Substitutions in an antibody against a ParE toxin

The target is the ParE toxin of the parDE type II toxin-antitoxin system from Cyclonatronum: MRVTFQPAAQKEMFESVAYYEQKDHGLGSKFLYEIDSTLSLISAYPESGTLLNAYARRVLLKGFPFGVVYRIYNNQIVILAIMHLRRKPNYWVKRS

The starting antibody Fv, with heavy (HC) and light (LC) chains each numbered sequentially, is: VH: EVQLVESGGGLVQPGGSLRLSCAASGYTFDIYTMNWVRQAPGKGLEWVGDIDPEDGSTNYNQNFKDRFTISRDKSKNTAYLQMNSLRAEDTAVYYCARPLLALPPFNALRYWGQGTLVTVSS VL: DIQMTQSPSSLSASVGDRVTITCRASESLSYDGYSGLNWFQQKPGKAPKLLIYSAYILESGVPSRFSGSGSGTDFTLTISSLQPEDFATYYCHQGLKSPWAFGQGTKVEIK

The two are predicted to dock like this:
Amino acid sequence: MRVTFQPAAQKEMFESVAYYEQKDHGLGSKFLYEIDSTLSLISAYPESGTLLNAYARRVLLKGFPFGVVYRIYNNQIVILAIMHLRRKPNYWVKRS
Amino acid sequence: EVQLVESGGGLVQPGGSLRLSCAASGYTFDIYTMNWVRQAPGKGLEWVGDIDPEDGSTNYNQNFKDRFTISRDKSKNTAYLQMNSLRAEDTAVYYCARPLLALPPFNALRYWGQGTLVTVSS
Amino acid sequence: DIQMTQSPSSLSASVGDRVTITCRASESLSYDGYSGLNWFQQKPGKAPKLLIYSAYILESGVPSRFSGSGSGTDFTLTISSLQPEDFATYYCHQGLKSPWAFGQGTKVEIK
Repeated sequence: MRVTFQPAAQKEMFESVAYYEQKDHGLGSKFLYEIDSTLSLISAYPESGTLLNAYARRVLLKGFPFGVVYRIYNNQIVILAIMHLRRKPNYWVKRS
Repeated sequence: EVQLVESGGGLVQPGGSLRLSCAASGYTFDIYTMNWVRQAPGKGLEWVGDIDPEDGSTNYNQNFKDRFTISRDKSKNTAYLQMNSLRAEDTAVYYCARPLLALPPFNALRYWGQGTLVTVSS
Repeated sequence: DIQMTQSPSSLSASVGDRVTITCRASESLSYDGYSGLNWFQQKPGKAPKLLIYSAYILESGVPSRFSGSGSGTDFTLTISSLQPEDFATYYCHQGLKSPWAFGQGTKVEIK
């Protein structure tokens, strides 16, 4: 199943990668590796994520305080947010 | 673990044809583009083209567009490079490579096969 | 199409030297504060190995003596203290806009 990013989610991912890379060389890459692994899991098991509302699901990243928020739409997985878990819970809901 | 294995290289005469294969494993084949990159002996890297395995859409380096065709078989997790009307300058090692993510600007080719040698000689 | 130009084409250096390689793109590689510029290392008989992506992000397992900088059209790969295993050919690559492109390569040789 094809995976696509909402532009705001892609921006969040890039910002988080840059943040972690500034903290420690190679940490941005480790964050992206966990994103890649999580996307592979979501693609293989699209309904495995925890439901957040009527349409959106979340899978937590291993080793980072982030969740991948997504929906299934038109036989595609659409990434709605790369969400730090301390953000307001529903800030992404208008991104459908 | 992600693995890419090229095969199908060999010796071929000018004007001949050859089909290369790239067998992929260790990830969900459909969500990442597959790229072909070649390297002539003593020369630099040259991108040949890519394919989106989900819908089969392709992009090519214009130098190869009329002679080379990229395809895939989703059931075999395999991409192909069909090379026609081969010339001596097509002699190269051919690699397949997958990006970390299929999205610009993350089209960084993180995973590579070992390469397969194509020799075009009389 | 975006053209990628590396400088120099080759260089000779000793173990412990600081090595700098530059790459220029014919148009900006910026995308929302991210750069579509990647660096690869290749040793003879081996496939290329990703070193750096987004101009400055170090790939997993790459030593911290490697660093990247730059934005827009001008980029630099630096090896702060050259080691014996660093003698190789280095390529820049743009992954922002199809058709993708590599620079012509920079061969780093032992002096």

All structures and binding effects here are computed predictions, not measurements.

The first trial pairs HC D30→E in CDR-H1 with HC A102→F in CDR-H3, a change predicted to enhance affinity. Neither original residue holds a steady contact. The longer glutamate hydrogen-bonds to the backbone of target M1, the phenylalanine lies against hydrophobic target V3 and F5, and HC F106 gains contact with target V17. Either substitution could be responsible, and both enter the baseline, the best design so far.

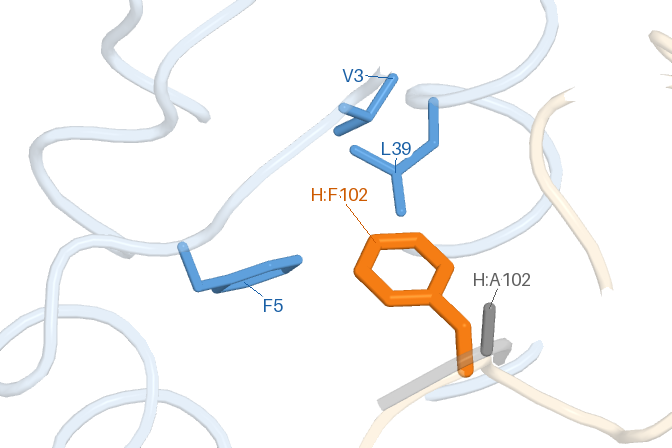
HC A102→F beside target V3, F5 and L39, with the old side chain gray, the new one orange and target residues blue. Each close-up shows one of several predicted models, with close polar atoms joined by dashes; a bond that most other predictions lack is treated as absent in the text.

With HC I31→N in CDR-H1, the binder is predicted to underperform the baseline badly. Isoleucine rests against target V3 and S43, whereas asparagine only hydrogen-bonds to S43. The salt bridge from HC R98 to target D36 also disappears, along with the HC T28 and E30 contacts. A polar bond seems a poor replacement for this nonpolar anchor.

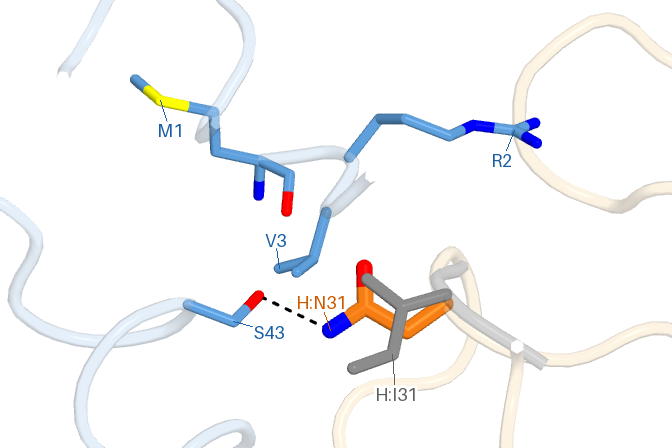
HC I31→N with target M1, R2, V3 and S43.

Our model suggests that LC S54→R in CDR-L2 severely hinders recognition of the target. Serine makes no steady contact, and with arginine the complex cannot be placed reliably. A long, charged side chain may not fit here.

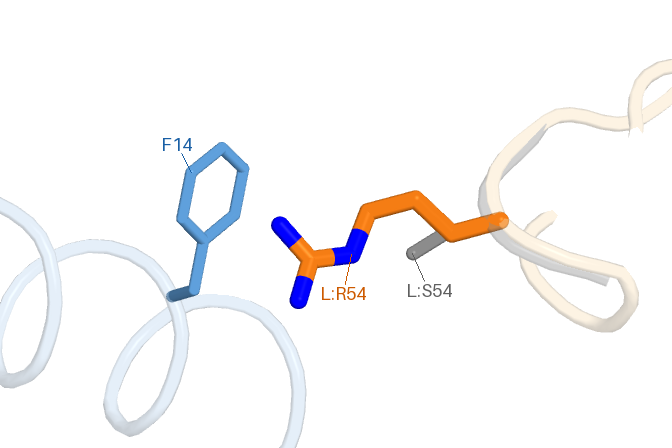
LC S54→R near target F14.

Against the baseline, HC L100→P in CDR-H3 together with LC Y53→H in the framework sharply lowers predicted affinity. Leucine contacts target Y33, while tyrosine hydrogen-bonds to target S29 and lies against S29 and L32. The variant has no dependable binding pose. Proline may distort the loop and histidine offers less hydrophobic surface, but their effects cannot be separated.

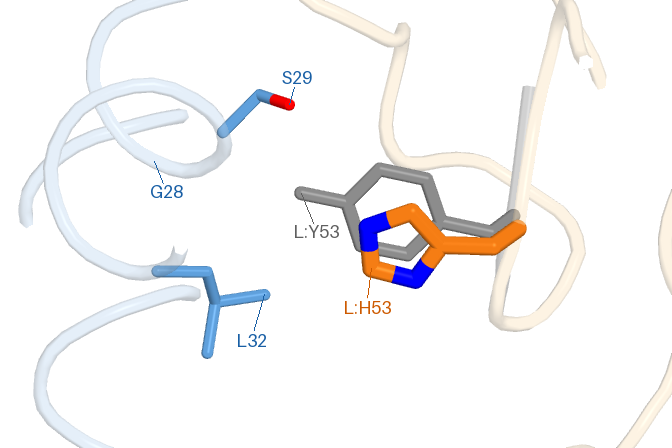
LC Y53→H with target G28, S29 and L32.

Predicted affinity after HC E54→S in CDR-H2 stands about level with the baseline. Glutamate leans on target R2, and serine hydrogen-bonds to it instead. The charge is probably dispensable because HC D52 and D55 already form salt bridges with that arginine. The baseline keeps glutamate.

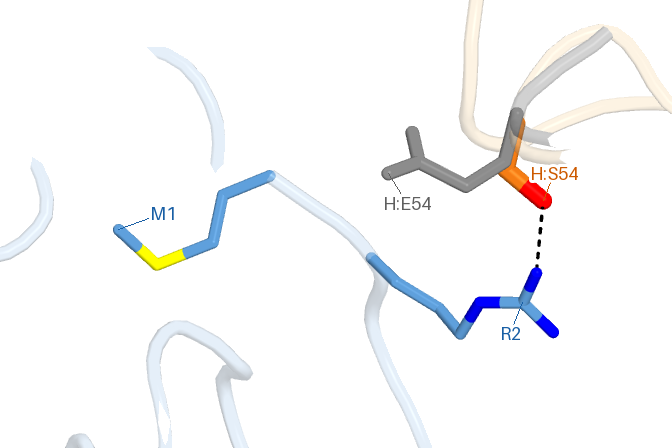
HC E54→S with target M1 and R2.

Put simply, LC S54→F is expected to make the binder stick far less tightly. Unlike serine, phenylalanine reaches target F14, and LC Y34 gains a hydrogen bond to the target E15 backbone. However, HC T28, E30 and I31 lose contacts with target S43, M1 and V3, respectively. The added bulk may tilt the antibody, sacrificing one end of the interface for the other.

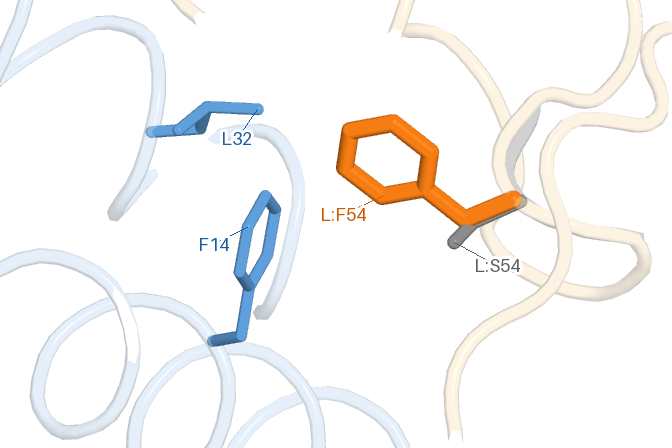
LC S54→F with target F14 and L32.

HC F106→R in CDR-H3 is predicted to be an affinity-reducing change. Phenylalanine covers a hydrophobic patch of target M13, F14, V17 and L32, which arginine leaves to hydrogen-bond with the target V3 backbone. Neighboring loop residues pick up contacts while CDR-H1 loses some, suggesting a shifted pose that only partly compensates for the missing ring.

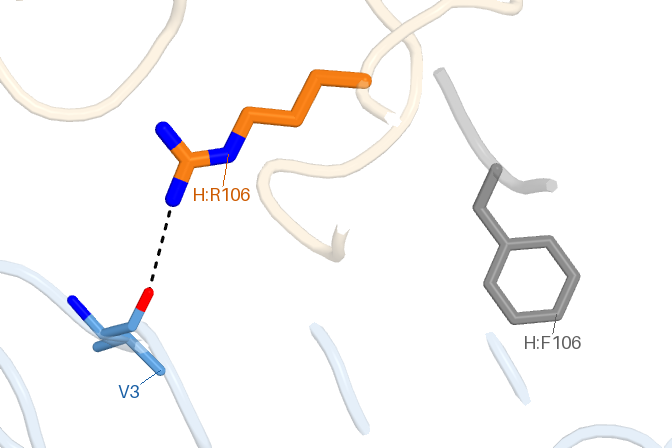
HC F106→R with target V3, the old binder laid onto the new pose.

With HC F106→D, the binder is predicted to fall far short of the baseline. No credible pose emerges. Aspartate is probably too short to cover the patch that phenylalanine occupies, and burying its charge there would be costly.

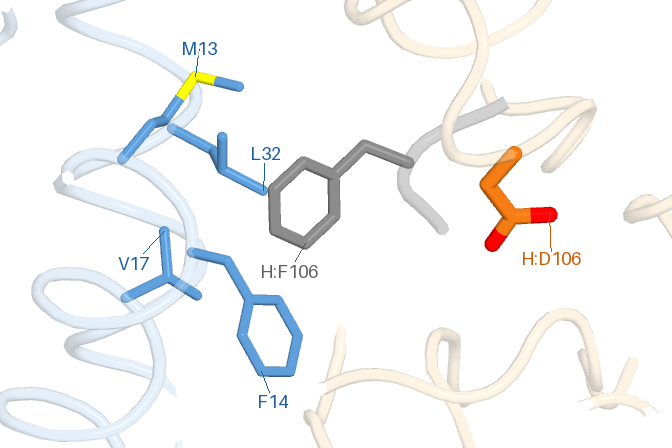
HC F106→D with target M13, F14, V17 and L32, the variant laid onto the baseline pose.

Our model suggests that LC S54→K greatly impairs recognition. As with arginine, the placement of the complex becomes uncertain. Since neutral phenylalanine also fares poorly, size is the likelier common problem: serine appears to suit this position by staying out of the way.

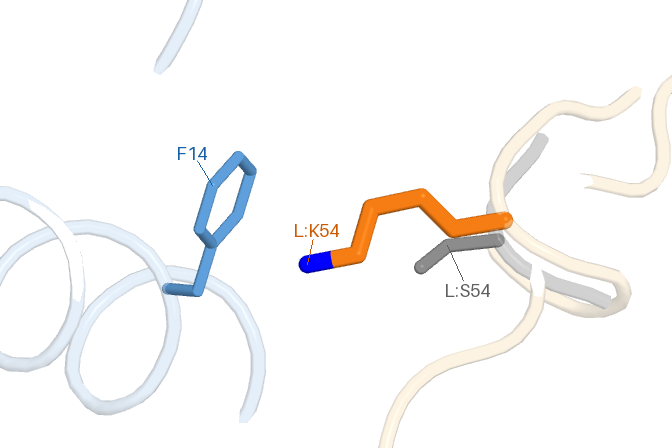
LC S54→K near target F14.

Relative to the baseline, LC E59→V in CDR-L2 lowers predicted affinity. Glutamate hydrogen-bonds to target Y33, whereas valine only grazes target S29 and Y33. Its short, nonpolar side chain cannot accept that bond, which plausibly explains the loss.

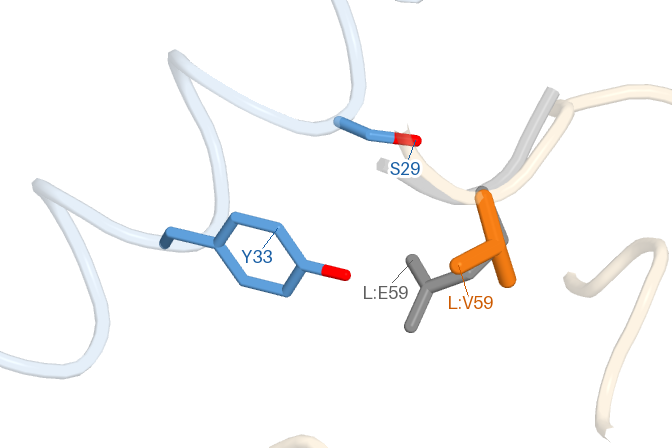
LC E59→V with target S29 and Y33.

Computed affinity after LC S60→N, also in CDR-L2, stands below the baseline. Serine just brushes target S29 and Y33. Asparagine sits more firmly against Y33, but distant HC I31 loses contact with target V3. The contacts do not clearly explain why the trade is unfavorable.

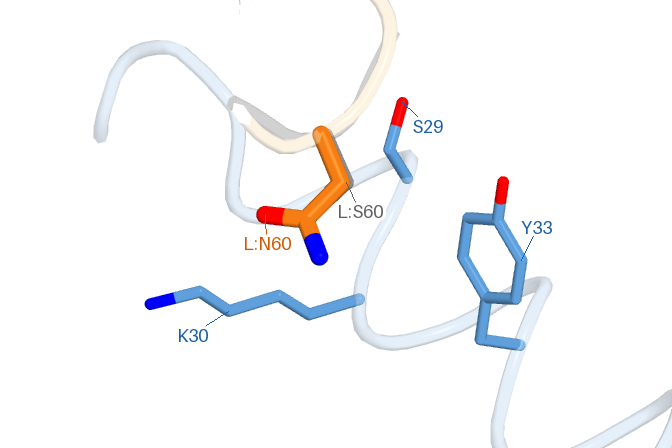
LC S60→N with target S29, K30 and Y33.

In plain terms, HC D55→Y in CDR-H2 is predicted to loosen binding greatly. Aspartate forms a salt bridge with target R2. Tyrosine lies against R2 and hydrogen-bonds to it and to target Q76, while HC E30 loses its bond to target M1. Charge pairing seems to be worth more here than the added neutral contacts.

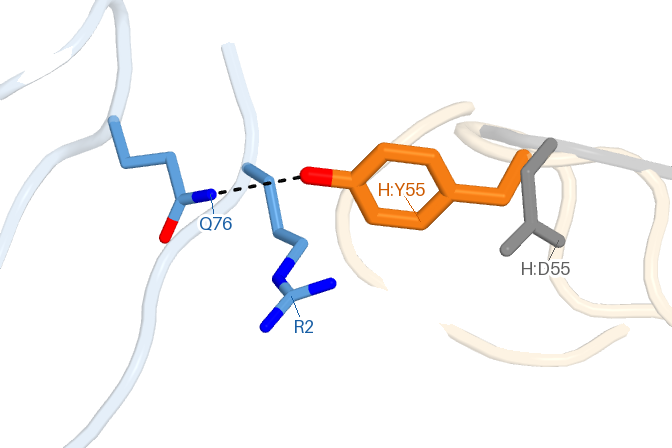
HC D55→Y with target R2 and Q76.

HC L100→E is modelled as a strongly affinity-reducing change. Leucine nestles against target Y33, and the glutamate variant yields no trustworthy pose. A carboxylate is probably unwelcome beside hydrophobic target L32 and acidic target D36.

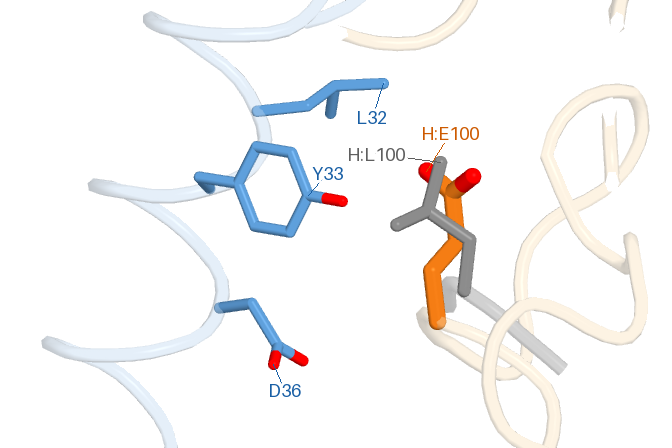
HC L100→E with target L32, Y33 and D36.

Given both HC F106→K and, in CDR-L1, LC Y34→R, the binder is predicted to perform far below the baseline. Lysine makes no steady contact in place of the ring on the hydrophobic patch, while arginine touches target F14 as tyrosine does. HC E30 and I31 also lose contacts. The other charged replacements for HC F106 make lysine a suspect, though this trial does not isolate it.

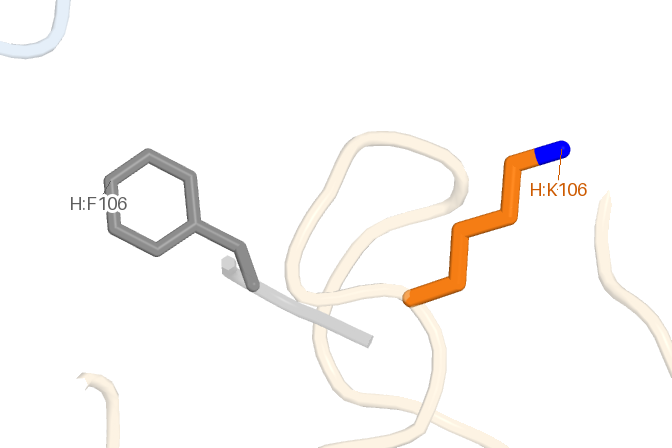
HC F106→K, the old binder laid onto the new pose, with no target residue near enough to draw.

Our model suggests that HC F106→Y enhances recognition of the target. Tyrosine preserves the contacts with target M13, F14, V17 and L32, and HC L103 now reaches F14 too. The hydroxyl has no evident bonding partner, so the benefit may come from a snugger loop around a retained aromatic ring. This substitution joins the baseline.

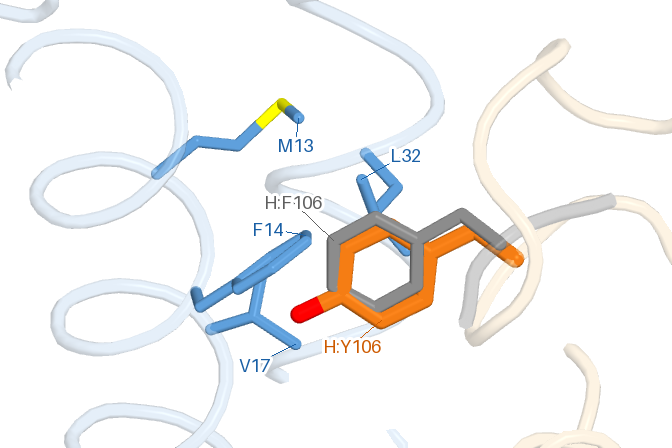
HC F106→Y with target M13, F14, V17 and L32.

Compared with this new baseline, LC Y34→N leaves predicted affinity about unchanged. Asparagine only skims target F14, which tyrosine presses against, and HC L103 also loses that contact. LC D32 now meets F14, perhaps compensating. The baseline retains tyrosine.

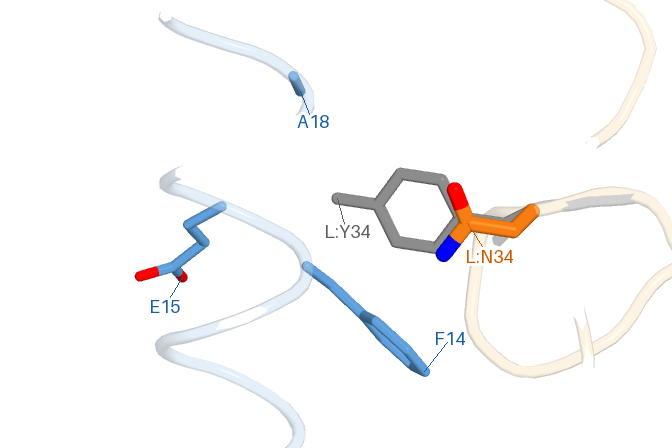
LC Y34→N with target F14, E15 and A18.

Expected affinity after LC Y31→L in CDR-L1 stands far below the baseline. Tyrosine hydrogen-bonds to target Q10 and rests on target F14. Leucine holds neither contact, and HC L103 loses F14 as well. Hydrophobicity alone seems insufficient without the ring's reach and its hydroxyl.

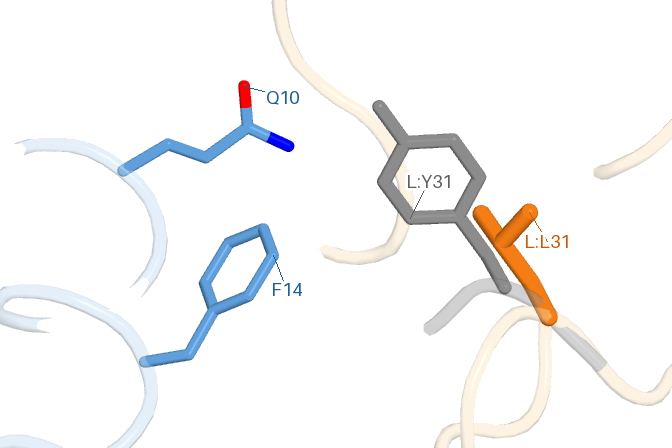
LC Y31→L with target Q10 and F14.

Simply put, HC T28→A in CDR-H1 is predicted to make the binder stick more tightly. Threonine hydrogen-bonds to the backbone of target S40 and touches target S43. Alanine sits against S40 and bonds to it through its own backbone, while HC E30 gains a hydrogen bond to S43. The smaller side chain may let the loop settle closer, and it is carried forward.

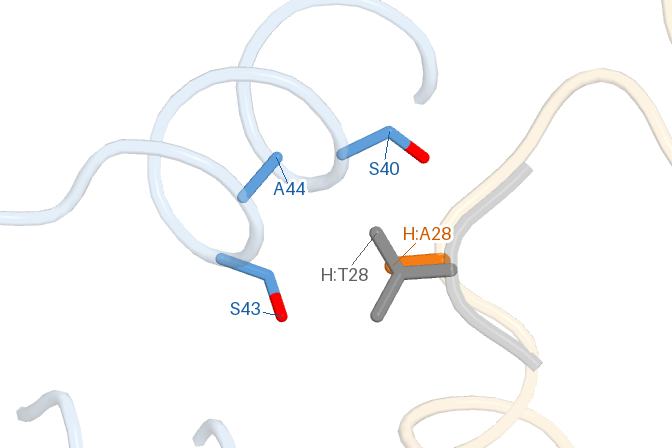
HC T28→A with target S40, S43 and A44.

The best design combines HC T28→A, D30→E, A102→F and F106→Y. Its modelled interface is confident, and it is predicted to bind far better than the starting antibody: VH: EVQLVESGGGLVQPGGSLRLSCAASGYAFEIYTMNWVRQAPGKGLEWVGDIDPEDGSTNYNQNFKDRFTISRDKSKNTAYLQMNSLRAEDTAVYYCARPLLFLPPYNALRYWGQGTLVTVSS VL: DIQMTQSPSSLSASVGDRVTITCRASESLSYDGYSGLNWFQQKPGKAPKLLIYSAYILESGVPSRFSGSGSGTDFTLTISSLQPEDFATYYCHQGLKSPWAFGQGTKVEIK

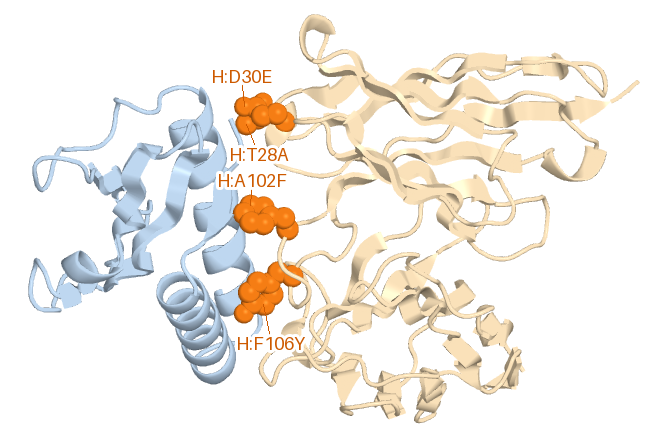
The final complex, with the target pale blue, the binder pale orange and side chains that differ from the start as orange spheres.

For this target, the predictions favor a hydrophobic CDR-H3 surrounded by specific polar contacts. HC 106 wants an aromatic ring, preferably tyrosine, over target M13, F14, V17 and L32. HC L100 lies near target L32 and Y33, and HC I31 and F102 cover the surface around target V3, although F102 is only tested alongside HC E30.

Around that core, the predictions favor a small residue at HC 28 beside target S40, aspartate at HC 55 against target R2, tyrosine at LC 31 for target Q10 and F14, and glutamate at LC 59 near target Y33. The best design also retains the bonds from HC Y32 and R98 to target D36 and from LC Y53 to target S29. HC 54 tolerates serine, and LC 34 tolerates asparagine. The changes to avoid are charge at HC 100 or 106, bulk at LC 54, and asparagine at HC 31 or LC 60. A new local contact tends not to pay when CDR-H1 loses its hold in exchange.